The target was a bacterial transcriptional regulator, possibly a single domain of the full protein.

Target sequence: MPSSKDNPVSEPAHCPVRTTLALIGGKHKAFILWNLFDGTKRFSQLQKAVPQANAKMLSQQLKELERDGLISRKAYAVVPPKVEYSLTDLGKSLKPVLSCVYEWGTSYLQSRGISPDCSMQPLDEKSEQTSGSACCCGHHPVHPEVDG

Starting minibinder: PSDNEIFIIGLAEDYDGNPYVANFVYQLMIRVYREAERRGLLKSPEKLRRIFRKHFPRVFAEFSRKGLLNISEREALRIGEEMLRRLIRVFQED

All structures and binding outcomes described here were predicted by computation, not measured.

## Variant 1

The edits p.Pro1Val + p.Glu13Asp came out level with the baseline in the prediction, so the starting design was retained. Binder Glu13, in helix 1, had rested against target Arg42 and Ser44, forming a salt bridge to the arginine and hydrogen bonds to the serine, including its backbone. The shorter Asp kept the salt bridge and hydrogen bonding to Ser44 but lost the backbone bond. At the binder's N terminus, Pro1 had only grazed target Arg73 and Val83, whereas Val1 lay against target Pro81.

Elsewhere, binder Asp3 and Asp16 gained salt bridges to target Arg73 and Lys82, respectively, and binder Ala22 settled against target Pro80. Asp3 lost its close fit with target Ser59. These shifts brought no net advantage.

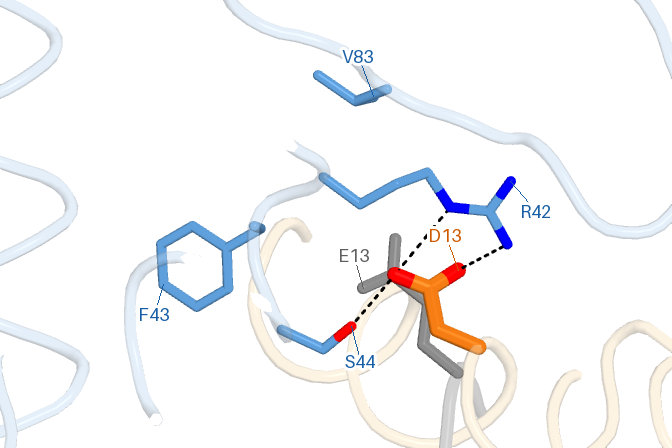
The p.Glu13Asp edit near target Arg42, Phe43, Ser44 and Val83, with the old side chain in gray, the new one in orange and target residues in blue. Dashes in these pictures mark polar contacts in a single prediction; the description keeps to bonds found in a majority of the models.

## Variant 2

With p.Glu13Asp + p.Asp16Glu, the prediction was essentially unchanged, and the baseline stayed. Binder Asp13 still lay against target Arg42 and Ser44 and kept the salt bridge, although the hydrogen bonds to Ser44 disappeared. In the binder loop after helix 1, Glu16 paired with Arg42 just as Asp16 had. Both edits preserved negative charge, which suggested that the charge near this arginine mattered more than the exact length of the side chains carrying it.

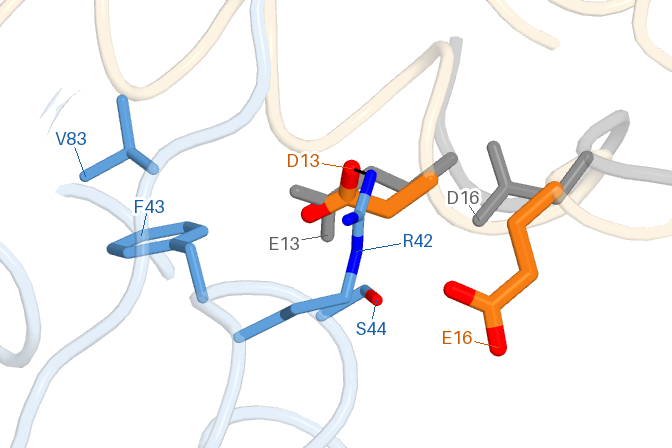
The p.Glu13Asp and p.Asp16Glu edits with target Arg42, Phe43, Ser44 and Val83.

## Variant 3

The pair p.Asn23Asp + p.Glu93Leu came out behind in the prediction and was dropped. Binder Asn23, in helix 2, had brushed target Val79 and Pro80, while binder Glu93, in helix 4, had hydrogen-bonded to target Asn54. The variant could not be placed reliably on the target, so its contacts were unknown. A new charge beside a nonpolar loop could have been costly, as could a leucine side chain unable to hydrogen-bond, but the two effects could not be separated.

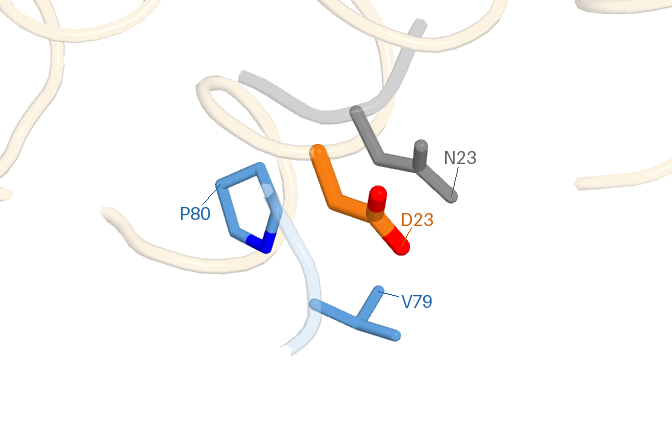
The p.Asn23Asp edit beside target Val79 and Pro80.

## Variant 4

Combining p.Ile6Gln + p.Asp16Gln left the design far behind the baseline in the prediction. Binder Ile6, in helix 1, had made a hydrophobic contact with target Phe43, and binder Asp16 had formed a salt bridge with target Arg42. No dependable binding arrangement emerged for the variant. Glutamine put a polar amide in place of the branched hydrocarbon at position 6 and removed the charge at position 16, so either edit, or both, might have been responsible. Neither was kept.

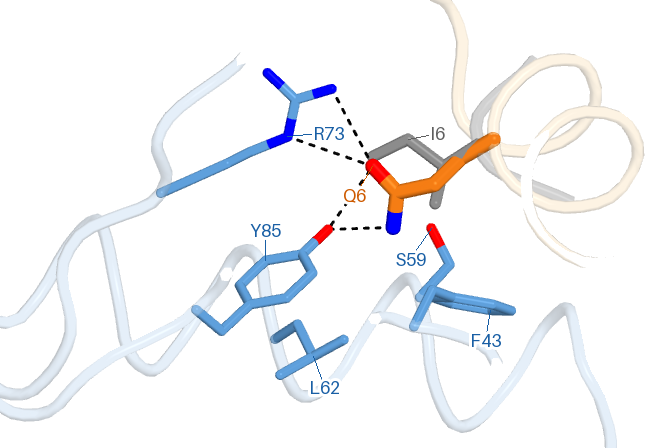
The p.Ile6Gln edit among target Phe43, Ser59, Leu62, Arg73 and Tyr85.

## Variant 5

The single edit p.Ala22Phe came out behind in the prediction and was discarded. Binder Ala22, in helix 2, had made only glancing contact with target Pro80. Aromatic rings often stack well on proline, but with Phe22 the binder's position on the target became uncertain. The ring may have been too large for the available space, though no contacts were available to confirm this.

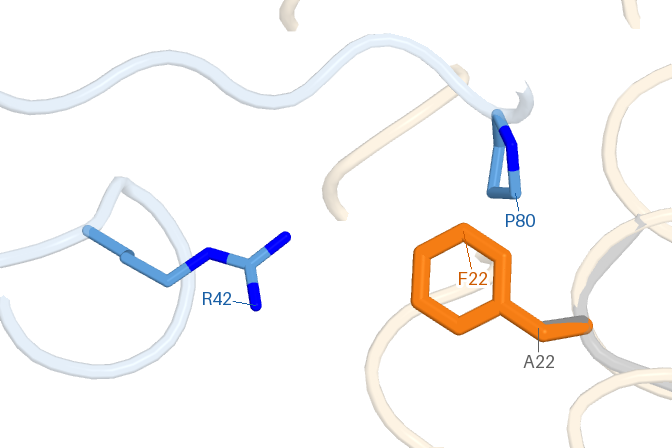
The p.Ala22Phe edit near target Arg42 and Pro80, with the variant overlaid on the earlier design's pose.

## Variant 6

In the prediction, p.Tyr26Glu fell far behind, leaving the baseline in place. Binder Tyr26, also in helix 2, had lain against target Pro80 and Pro81. The Glu26 variant yielded no trustworthy model of the complex. Proline rings offer a nonpolar surface suited to an aromatic face and no charge to complement a carboxylate, so the loss of that ring contact was a likely explanation.

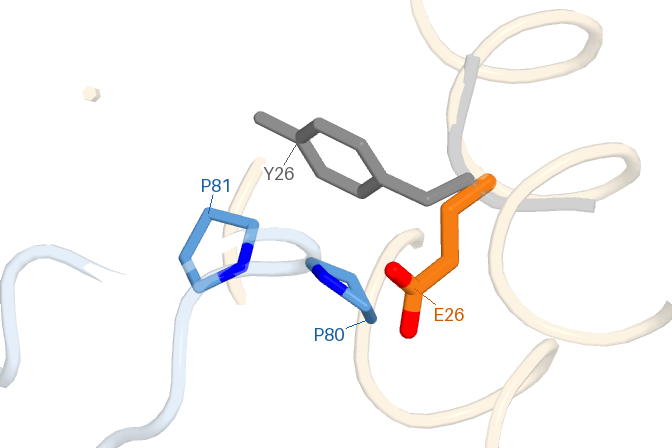
The p.Tyr26Glu edit beside target Pro80 and Pro81, with the variant superposed on the earlier design's pose.

## Variant 7

The edit p.Glu13Met came out far behind in the prediction and was not adopted. Binder Glu13 had linked target Arg42 and Ser44 through its salt bridge and hydrogen bonds, and with Met13 the binding mode was left unresolved. Methionine has a similar reach but no charge and little capacity for hydrogen bonding. Given that Asp had been tolerated, this site appeared to need polar chemistry more than it needed filling.

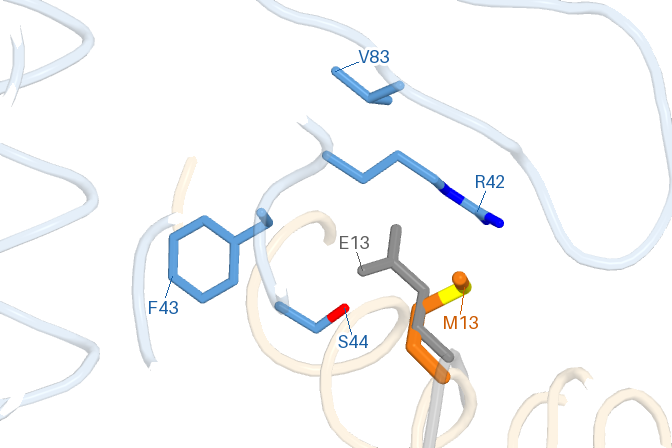
The p.Glu13Met edit near target Arg42, Phe43, Ser44 and Val83, with the variant placed on the earlier design's pose.

## Variant 8

Introducing p.Ile6Trp put the design behind the baseline in the prediction, and the edit was set aside. Binder Ile6 had sat against target Phe43, whereas the Trp6 variant had no reliably modelled position. Since tryptophan is also largely nonpolar, hydrophobicity alone did not seem sufficient here. Its broad, rigid ring may have fitted poorly where the compact isoleucine had been.

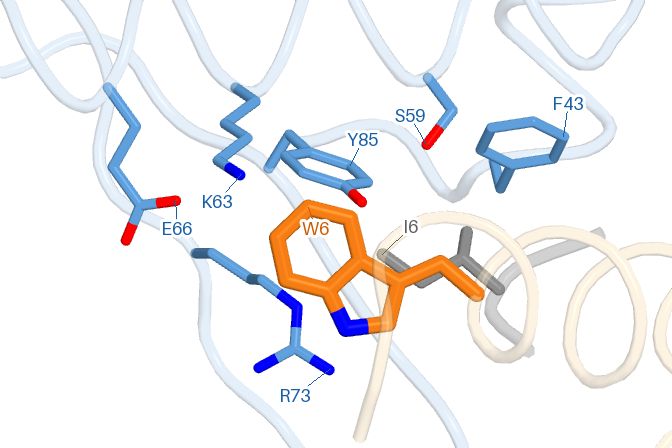
The p.Ile6Trp edit among target Phe43, Ser59, Lys63, Glu66, Arg73 and Tyr85.

## Variant 9

Together, p.Glu37Lys + p.Val90Trp came out far ahead in the prediction, and both were carried into a new baseline. Binder Val90, in helix 4, had only skimmed target Ala55 and Lys56. Trp90 spread across Ala55, Lys56 and Ser59 and made a hydrogen bond to Lys56 involving the backbone. Its large ring plausibly covered a stretch of target helix that valine could hardly reach.

Binder position 37, in helix 2, had no persistent target contact as either Glu or Lys. The contacts therefore pointed toward Trp90, but neither edit was tested alone, and the charge reversal could have acted indirectly. Elsewhere, binder Pro1 and Ile6 gained contacts with target Ala75 and Val83, respectively. Binder Asp3 lost its close fit with target Ser59, and binder Glu93 gave up its hydrogen bond to target Asn54.

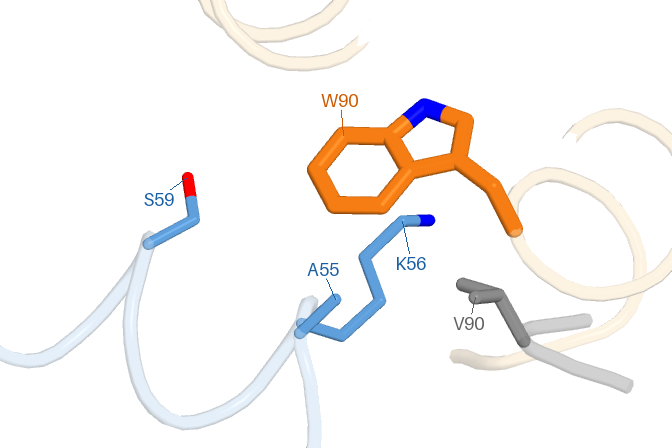
The p.Val90Trp edit with target Ala55, Lys56 and Ser59.

## Variant 10

Against the new baseline, p.Trp90Glu + p.Glu93Ser came out far behind in the prediction, and both edits were rejected. Binder Glu90 still touched target Ala55 and hydrogen-bonded to the backbone of target Lys56, but it lacked the tryptophan's broad contact with Lys56 and Ser59. Binder Glu93 had made its own backbone-mediated hydrogen bond with Lys56, while Ser93 merely brushed target Asn54. The result was consistent with helix 4 needing to cover this surface, although the cost could not be divided between the edits.

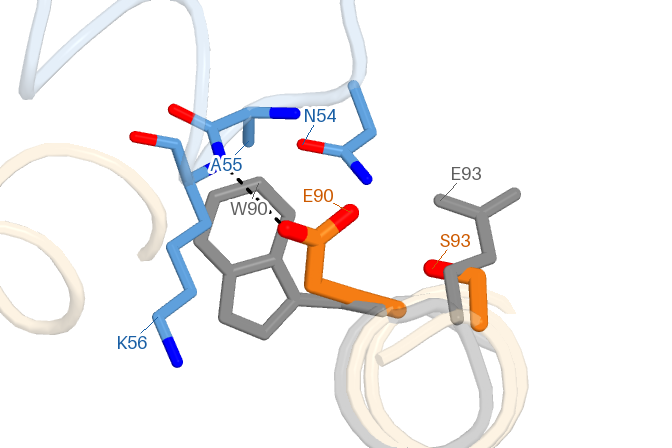
The p.Trp90Glu and p.Glu93Ser edits near target Asn54, Ala55 and Lys56, with the old binder overlaid on the new pose.

## Variant 11

The prediction placed p.Glu13Ala + p.Asn23Gly far behind, so the baseline held. Binder Ala13 scarcely reached target Arg42 and Ser44 and made none of the glutamate's polar bonds. Binder Gly23 lost the faint contact that Asn23 had made with target Val79 and Pro80, and binder Trp90 lost its hydrogen bond to target Lys56. Removing the carboxylate was a plausible cause, in line with p.Glu13Met, but glycine might also have loosened helix 2.

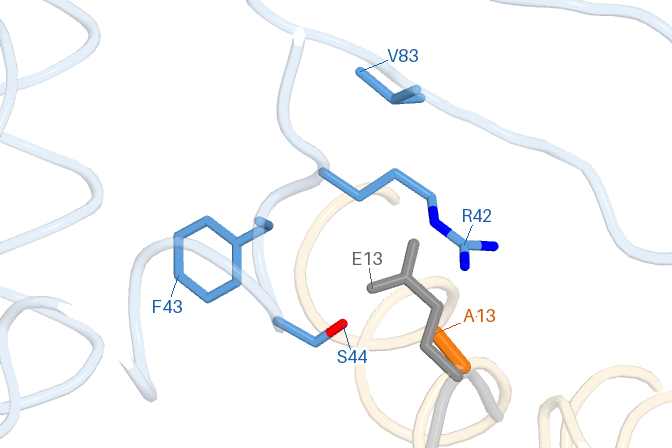
The p.Glu13Ala edit with target Arg42, Phe43, Ser44 and Val83.

## Variant 12

The combination p.Ile6Thr + p.Glu13Asp ran about even with the baseline in the prediction and was not taken forward. Binder Ile6 had nestled against target Phe43, Arg73 and Val83. Thr6 lost the Phe43 contact but stayed against Val83 and hydrogen-bonded to Arg73. Like isoleucine, threonine is compact and beta-branched, so shape may have mattered more here than strict hydrophobicity.

Binder Asp13 kept the salt bridge to target Arg42 and hydrogen bonding to target Ser44, though not to its backbone. Binder Ile9 also gained contacts with target Lys82 and Val83, and binder Asp14 formed a salt bridge with target Lys48. These additions may have offset the losses.

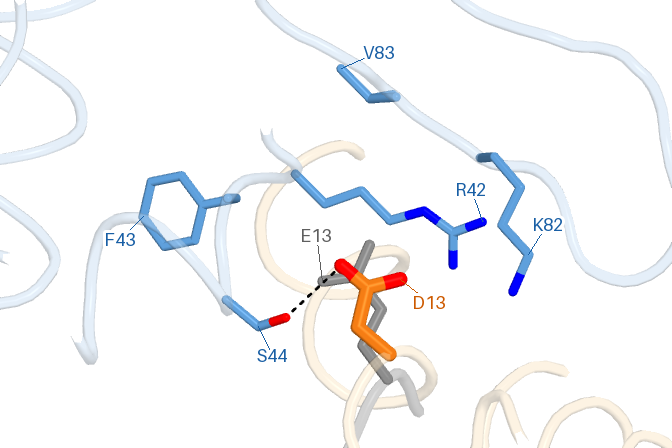
The p.Glu13Asp edit with target Arg42, Phe43, Ser44, Lys82 and Val83.

## Variant 13

With p.Ile9Pro + p.Glu93Met, the design came out far behind in the prediction, and the baseline was kept. Binder Ile9, in helix 1, had rested on target Pro81, and binder Glu93 had shared a hydrogen bond with target Lys56. How the variant would sit on the target remained unclear. Proline lacks the amide hydrogen needed within a helix and could have distorted helix 1, which carried much of the interface. A contribution from Met93 could not be excluded.

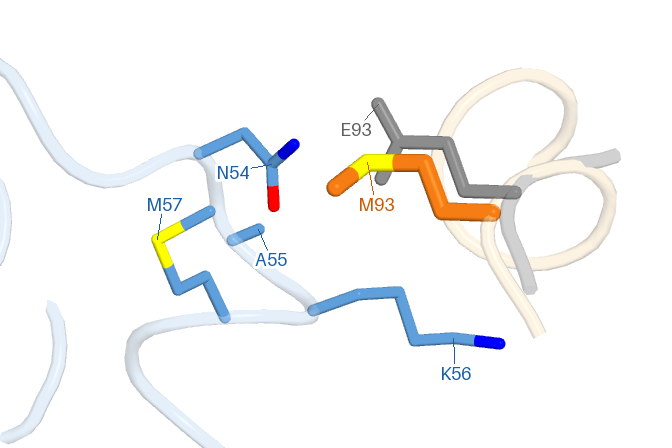
The p.Glu93Met edit near target Asn54, Ala55, Lys56 and Met57, with the variant superposed on the earlier design's pose.

## Variant 14

On its own, p.Glu13Gln came out behind in the prediction and was not retained. Binder Gln13 still lay against target Arg42 and hydrogen-bonded to target Ser44. It lost the salt bridge, along with the close fit to Ser44 and the bond to that residue's backbone. Because glutamine is nearly the same shape as glutamate, this was the most direct indication that the negative charge itself helped.

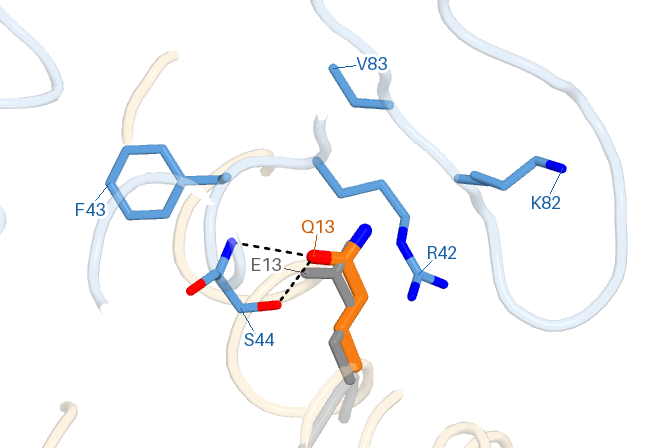
The p.Glu13Gln edit with target Arg42, Phe43, Ser44, Lys82 and Val83.

## Variant 15

The edit p.Gly10Ala came out ahead in the prediction and joined the baseline. Binder Gly10, in helix 1, had been only marginally in contact with target Ser44, whereas Ala10 fitted against both Phe43 and Ser44. The added methyl group probably filled a small gap. Alanine also favors helices more than glycine does and may have steadied this segment.

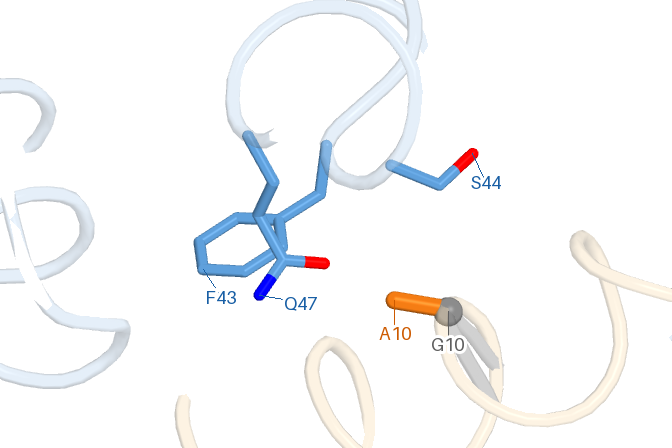
The p.Gly10Ala edit with target Phe43, Ser44 and Gln47.

## Final design and target preferences

The best design carried p.Gly10Ala + p.Glu37Lys + p.Val90Trp. It came out far ahead of the starting design in the prediction, with a confidently modelled interface.

Final sequence: PSDNEIFIIALAEDYDGNPYVANFVYQLMIRVYREAKRRGLLKSPEKLRRIFRKHFPRVFAEFSRKGLLNISEREALRIGEEMLRRLIRWFQED

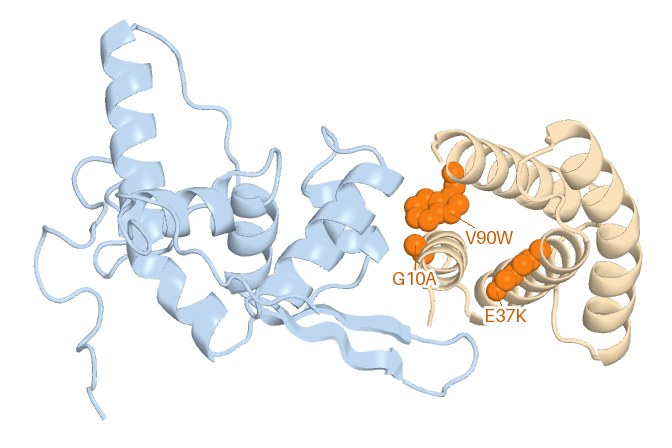
The whole final complex, with the target in pale blue, the binder in pale orange and side chains that differ from the start as orange spheres.

The predictions favored an acidic residue, Glu or Asp, at binder position 13, facing target Arg42 and Ser44. In the final model, Glu13 hydrogen-bonded to Ser44 and lay against Arg42, while binder Asp16 supplied the salt bridge to that arginine. Binder Asp3 paired with target Lys63 and Arg73, though it was never edited.

Along helix 1, the predictions favored compact side chains: Ala at binder position 10 against target Phe43 and Ser44, and Ile at position 6 against target Phe43, Arg73 and Val83, with Thr tolerated alongside Asp13. Large aromatics suited two other surfaces, with binder Tyr26 on target Pro80 and Pro81, and binder Trp90, which arrived with Lys37, across target Ala55, Lys56 and Ser59. Binder Phe7 on target Ala55, Ile9 on target Pro81 and Glu93 beside target Asn54 and Lys56 supported these contacts.

The predictions disfavored a neutral residue at binder position 13, bulky rings at positions 6 and 22, and a carboxylate replacing Tyr26. On the less certain evidence of paired edits, they also argued against proline within helix 1, removing the charge at position 16, and replacing Trp90 or Glu93.